# Minibinder variants against the molybdopterin synthase catalytic subunit

The target is the molybdopterin synthase catalytic subunit from Sordariales.

Target sequence: MATKQPTQNDECPQAPAQAEVQAQQQPQPQSSSSSSSSSSSSDPTEISEPNIYVALTHDHLNYQTTIDRVRSPEAGAIVVFAGTTRNNFNSLPVKHLSYTSYAPLALGTMLTICRSILVKHGLKGIAMVHRLGVVPIGEESILIAVSSPHRQAAWRAGEEALEECKAKVEVWKREEFAGEGGGVWRANRDGAVGVRVDEPKIGDGEGDKKEESNK

Starting minibinder sequence: QTLAEALRLKMRNLLEAFDRFLGKVDRRLLPTMNAKNKKEAKRLIREGLEMVAENRRRLRRGDEITMEDVDAVLDKKIEVVEFVEMVDREQQ

Modelled complex:
Amino acid sequence: MATKQPTQNDECPQAPAQAEVQAQQQPQPQSSSSSSSSSSSSDPTEISEPNIYVALTHDHLNYQTTIDRVRSPEAGAIVVFAGTTRNNFNSLPVKHLSYTSYAPLALGTMLTICRSILVKHGLKGIAMVHRLGVVPIGEESILIAVSSPHRQAAWRAGEEALEECKAKVEVWKREEFAGEGGGVWRANRDGAVGVRVDEPKIGDGEGDKKEESNK
Amino acid sequence: QTLAEALRLKMRNLLEAFDRFLGKVDRRLLPTMNAKNKKEAKRLIREGLEMVAENRRRLRRGDEITMEDVDAVLDKKIEVVEFVEMVDREQQ
């Protein structure tokens, strides 16, 4: 009966490097940032916990800082998803997207998602940052970064985080179309004022006076 | 996928998210409001839930979903968001 101790799947080579991991790397940056004196009641747009970062911002999203939030000496893989504005919605030409949210609830949902995924996939870090306001074609509306010891968990977690975000986070996307794909009727929606683009026999309606049905 | 199919999917996802949002407003924000704001919040929540329920019925019936239908739901959600933001500013 051979004493076949397990194989040596030595992914463990990283263990030695862990000595330098120095826990200080993992815990503190986020803690400091969460000390967020900017708990600015005027702008509580981010939450940082050990190994988790979630944020909403009207500013451009920053790849490098997002990646650095999940960097870990114990992680051999980082996966990043960037959602960018496409120039069309089902062939209709898009000018830009705009995003609105109620941040206190949306941040909580993002945090709940990230906590669940961090544990489920054994991640070393996860970050989810969503941009609000107008996001032009080609610019980023969302970045998700995850880190894990090995690549498969990172890929799976990144995909799941995106799907959960799309399904649950209280951020609303609105397409603004270029070129008036349904433009004629959209103008009617805004006016609702009998947008008869071309009404031959008008001429003499009450003219402008009637614009306000006196209500 | 066709535009019609894309709009139906967009609506389904929007209604699910809006329903959750309204539920959180009801459970977590409403109790913190004064009587005046609570009354208005209840009205907005009721209107939002009615809109969700009606559009869900339309999806189940196979009714056509237009971009205007989607925009109407988005506009109602924004109205709720603006209201709760106003309440937050008052209560600071």

All structures and effects on binding described here are a prediction model's estimates, presumably reasonable but not measured.

## L7I

L7, in the binder's first helix, rests against target F89. The variant with isoleucine here scores above the starting design and becomes the current lead. I7 still meets F89, while binder M67 loses its contact with that ring. Isoleucine's branched shape may fit better, but the contacts do not explain the gain.

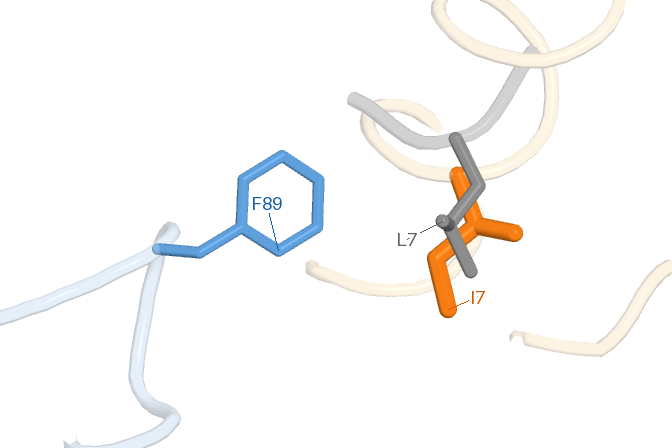
Binder L7I beside target F89, with the old side chain in gray, the new one in orange and the target in blue. These views use one predicted model apiece and draw its polar contacts as dashes; the description keeps to bonds found in a majority of the models.

## D75E

D75, in the binder's third helix, forms a salt bridge with target R174. With the longer glutamate, predicted affinity is lower, and D75 is retained. E75 still pairs with R174, but the binder shifts, bringing its A17 against target W172 and its K77 into a hydrogen bond with target T100. Since the charge is unchanged, the extra length probably suits this site less well.

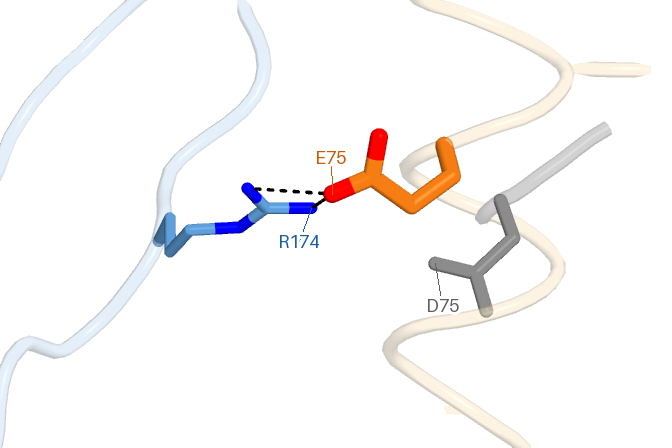
Binder D75E with target R174.

## F21I

Isoleucine replaces F21, a first-helix residue that lies against target Y102, L105 and W172. By the model, this variant is far less likely to bind, and it is dropped. No reliable binding position is predicted. Hydrophobicity alone seems insufficient here, as the smaller side chain probably cannot span the patch covered by the flat ring.

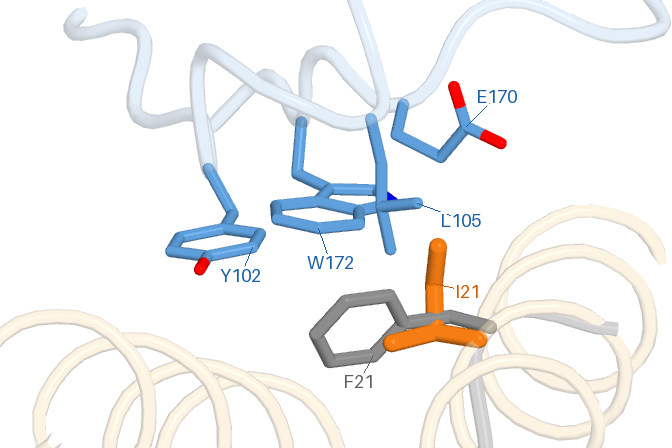
Binder F21I overlaid on the current lead's pose, with target Y102, L105, E170 and W172.

## D88V

Near the end of the third helix, binder D88 lies against target Y102 and hydrogen-bonds to it. Substituting valine makes the modelled interaction much weaker, so D88 stays. The model cannot place the variant with confidence. Valine's side chain cannot form a hydrogen bond, which suggests that this side of Y102 needs a polar partner.

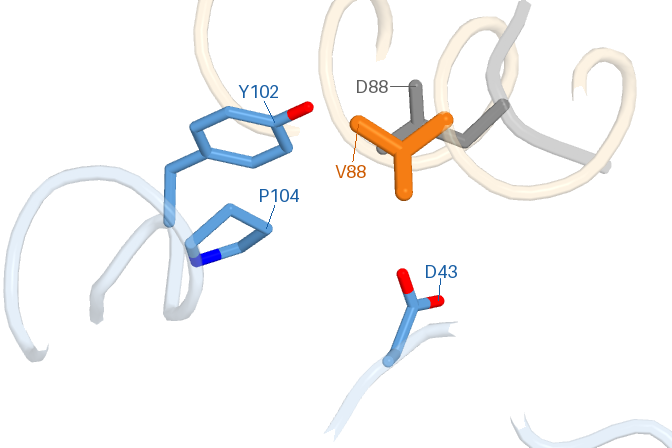
Binder D88V overlaid on the current lead's pose, with target D43, Y102 and P104.

## L29I and D71Q

This variant changes binder L29, which touches target Y102 from the first helix, and binder D71, which forms a salt bridge with target R174 from the third. It scores far below the current lead, and neither substitution is kept. In a shifted pose, I29 contacts target Y102 and L105, while Q71 only grazes target R174 and E175. The lost charge pair is a plausible cause, although the substitutions are not tested separately.

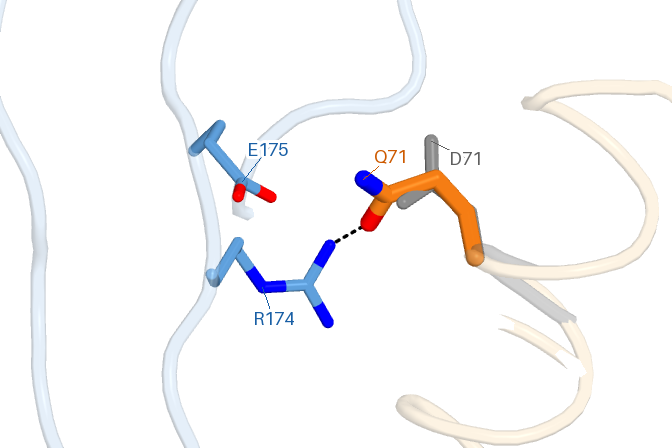
Binder D71Q near target R174 and E175, with the earlier binder overlaid on the new pose.

## A6S and F21E

Both substitutions fall in the binder's first helix, where A6 meets target F89 and N90, and F21 meets target Y102, L105 and W172. Predicted affinity is far lower, and the current lead stands. The variant has no dependable docked arrangement. Placing a charge against a hydrophobic patch is the likelier problem, given that F21I also fares badly, but A6S may contribute.

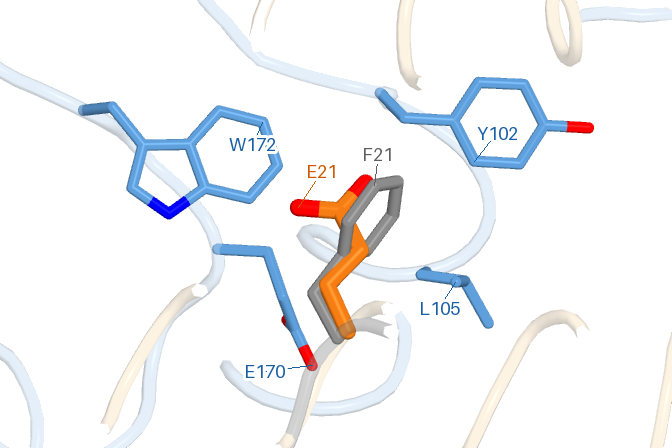
Binder F21E overlaid on the current lead's pose, with target Y102, L105, E170 and W172.

## A17S and K77I

Binder A17, in the first helix, only brushes target W172, while binder K77, in the third, lies against it. With serine and isoleucine at these respective positions, the modelled interaction gets much stronger. This variant, which also carries L7I, becomes the current lead.

S17 hydrogen-bonds to W172, and I77 rests on the same residue. The binder repositions, adding hydrogen bonds from its Q1 backbone to target N90 and from its K10 to the backbone of target K173. A small polar partner and a nonpolar one plausibly suit tryptophan well, but neither substitution can be credited alone.

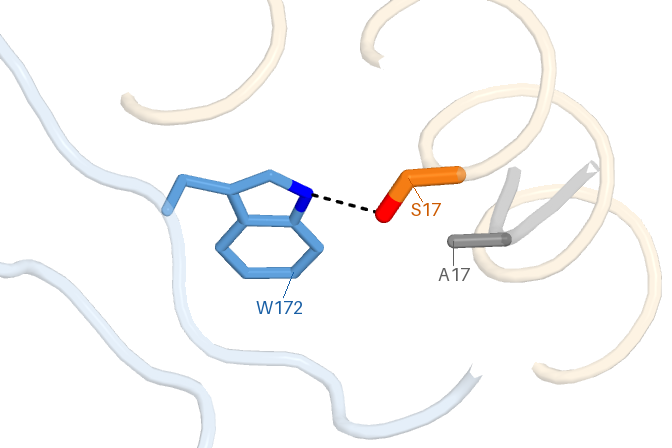
Binder A17S with target W172.

## T2Y

T2, in the binder's N-terminal loop, makes marginal contact with target N90. Tyrosine leaves predicted affinity about the same and is not adopted. As the pose shifts, the Y2 backbone hydrogen-bonds to N90 and binder Q1 loses its equivalent bond, so one interaction may simply replace the other.

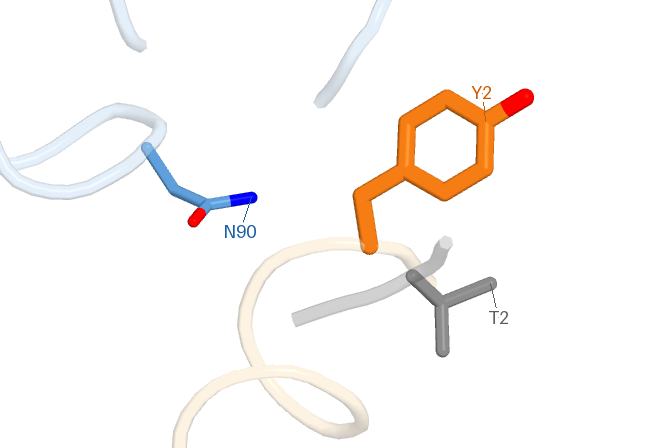
Binder T2Y with target N90.

## N13D and V81K

Binder N13, in the first helix, has no stable target contact, whereas V81, in the third, touches target Y102 and W172. The variant with aspartate and lysine scores about level with the current lead, which is retained. D13 also lacks a stable partner. K81 hydrogen-bonds to target T100 and to the backbone of target S101, against which it also rests. These gains may offset the loss of valine's packing and, in the shifted pose, of binder K10's bond to target K173.

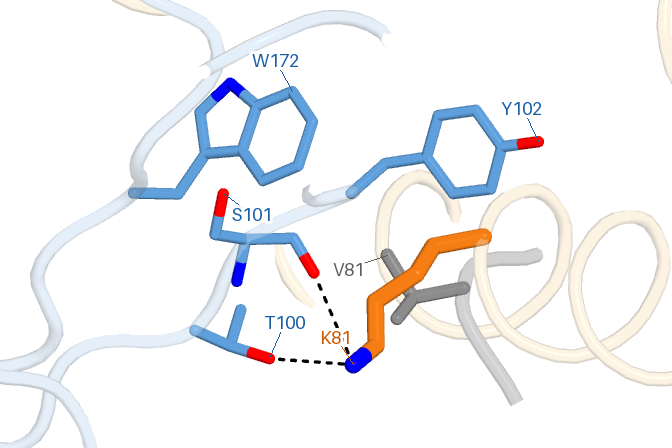
Binder V81K with target T100, S101, Y102 and W172.

## K10E and M67F

Binder K10, in the first helix, contacts target F89, forms a salt bridge with target E175 and bonds to the backbone of target K173. Binder M67, in the third, touches target F177. With glutamate and phenylalanine in their places, the design is about as likely to bind, by the model, and the current lead stays.

E10 sits near the like charge of E175, while F67 reaches target F89, L92 and F177. The pose shifts, and binder D71 meets target W185. Broader packing could compensate for repulsion, or both effects could be small.

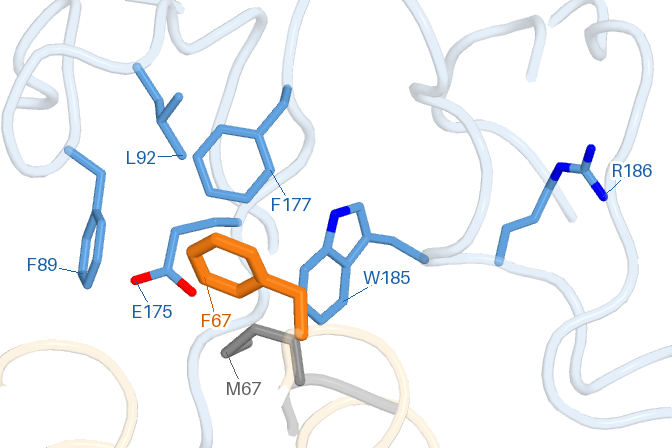
Binder M67F with target F89, L92, E175, F177, W185 and R186.

## A6E

Glutamate replaces A6, which sits against target F89 and N90 early in the binder's first helix. The modelled interaction is essentially unchanged, so alanine remains. E6 keeps those contacts and hydrogen-bonds to the N90 backbone. The binder also moves, with its L3 touching N90 and its L14 touching target W172. There appears to be room for a longer side chain, without a net benefit.

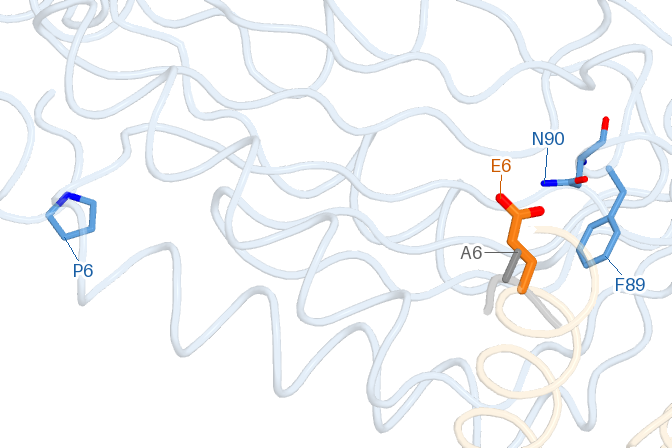
Binder A6E with target P6, F89 and N90.

## L9D

L9, in the binder's first helix, makes no consistent contact with the target. Predicted affinity is similar with aspartate, and the substitution is not carried forward. Although the pose shifts, D9 finds no lasting partner either, which probably explains the tolerance for such different chemistry.

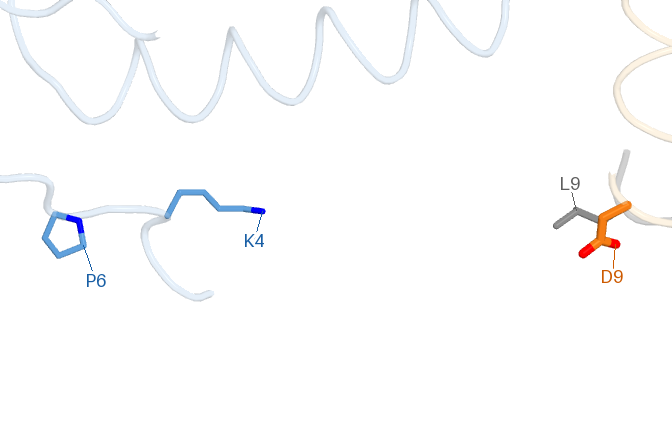
Binder L9D with target K4 and P6.

## R28Y and M67W

Aromatic residues replace binder R28, which grazes target L105 from the first helix, and binder M67, which contacts target F177. The variant scores about the same as the current lead and does not replace it. Y28 has no stable target contact. W67 lies against target F89, E175 and F177, while binder K10 loses its packing against F89 and E175 in the altered pose. The large ring may merely take over surface already covered.

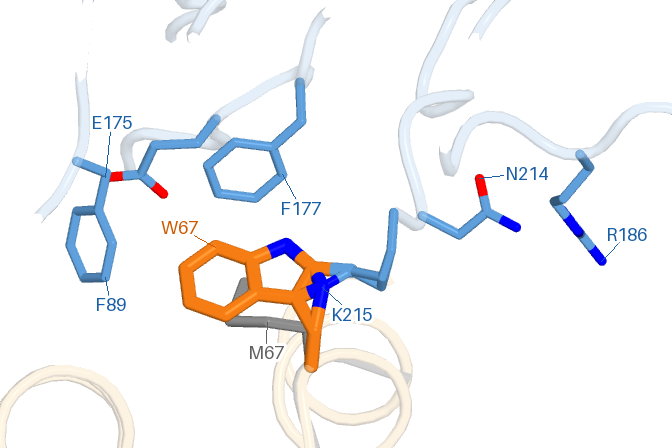
Binder M67W with target residues including F89, E175, F177 and R186.

## R56Q and V84L

Binder R56, in the second helix, has no regular target partner, and V84, in the third, touches target Y102. Changing them to glutamine and leucine has little effect on predicted affinity, and neither is kept. Q56 remains unengaged, and L84 still meets Y102. After a shift, binder L14 gains contact with target W172, binder V81 loses it, and binder K24 no longer rests on target L105. These exchanges may roughly cancel.

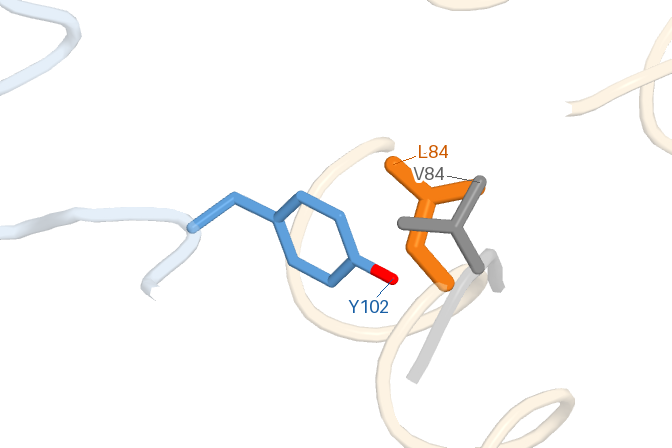
Binder V84L with target Y102.

## N13Q and R89Q

Glutamine replaces binder N13 in the first helix and R89 in the third, neither of which steadily engages the target. By the model, binding is about as likely as before, so the current lead holds. Neither glutamine forms a lasting contact, although a shift brings binder L14 against target W172. Both positions seem peripheral to the interface.

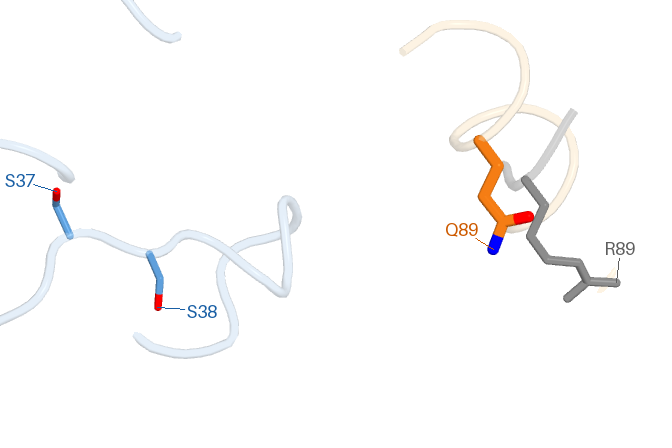
Binder R89Q with target S37 and S38.

## S17F

Binder S17 hydrogen-bonds to target W172. With phenylalanine here, the modelled interaction gets weaker, and serine is retained. F17 lies against target K168 instead. The binder shifts, losing the bond from its K10 to the target K173 backbone and the packing of its K24 against target L105. The missing hydroxyl and the added bulk may both contribute.

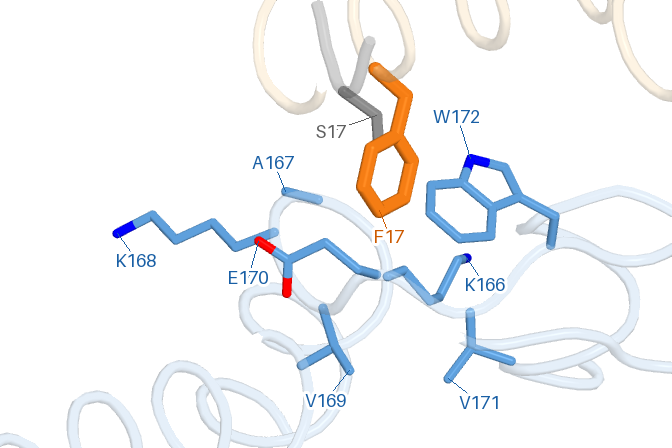
Binder S17F with the target stretch from K166 to W172, including K168.

## K10E and V84L

This variant combines glutamate at binder K10, which engages target F89, K173 and E175, with leucine at binder V84, which touches target Y102. It scores on a par with the current lead and is not adopted. E10 keeps the F89 contact but loses the salt bridge and backbone bond, leaving it near negatively charged E175. L84 stays on Y102. In the shifted pose, binder L14 meets target W172 and binder K24 leaves target L105. Charge reversal is again tolerated, suggesting that K10's polar contacts contribute little.

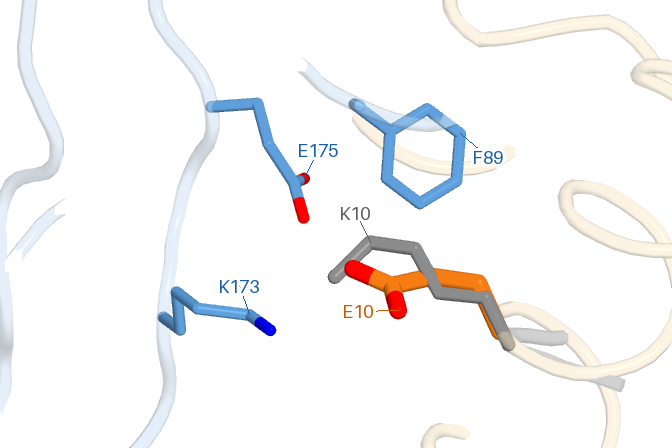
Binder K10E with target F89, K173 and E175.

## V84L

Here leucine replaces binder V84, beside target Y102, with no accompanying substitution. Predicted affinity hardly changes, and valine stays. L84 preserves the Y102 contact. As the binder adjusts, its L14 meets target W172, its L29 meets target L105, and its V81 leaves W172. Either aliphatic residue seems adequate, which implies that R56Q and K10E are also roughly neutral alongside V84L.

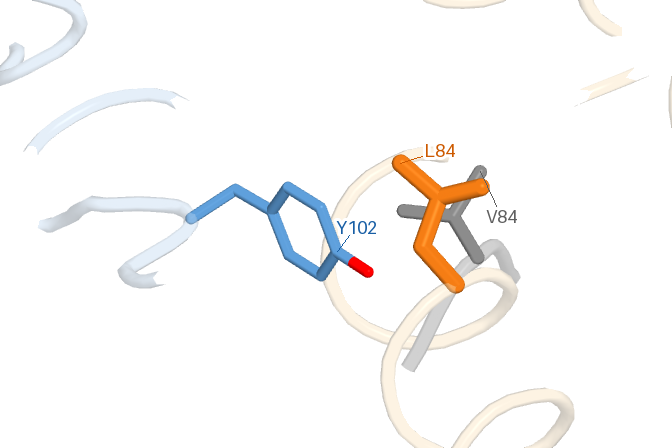
Binder V84L as a single substitution, with target Y102.

## The selected design and the target's preferences

The best design overall carries L7I, A17S and K77I. It scores far above the starting design, and its interface is predicted with confidence.

Selected sequence: QTLAEAIRLKMRNLLESFDRFLGKVDRRLLPTMNAKNKKEAKRLIREGLEMVAENRRRLRRGDEITMEDVDAVLDKIIEVVEFVEMVDREQQ

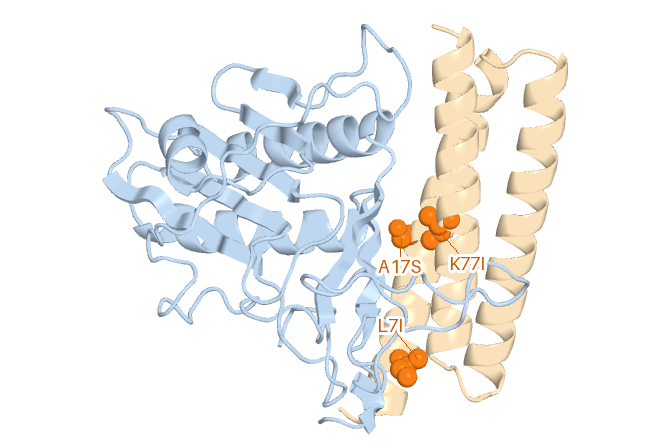
The whole complex, with the target in pale blue, the binder in pale orange and the side chains changed by L7I, A17S and K77I as orange spheres.

The predictions favor a binder whose first and third helices cover target Y102, L105 and W172. The clearest preferences are phenylalanine at binder position 21, spanning that patch, and aspartate at position 88, hydrogen-bonding to Y102. Around W172, they favor the combination of a small polar serine at position 17 and a nonpolar isoleucine at 77.

Opposite target R174, short acidic side chains are favored. Aspartate scores above glutamate at binder position 75, and D71 is probably worth keeping, although that evidence comes from a paired substitution. Isoleucine is preferred to leucine at position 7, even though I7 is not among the selected design's steady contacts. The changes tried at binder positions 2, 9, 10, 13, 28, 56, 67, 81, 84 and 89, many of them in pairs, leave predicted affinity similar, so additional contacts alone do not ensure a gain.

The predictions argue against replacing the binder's F21 ring with a smaller or charged side chain, making D88 nonpolar, lengthening D75, or placing a bulky ring at position 17.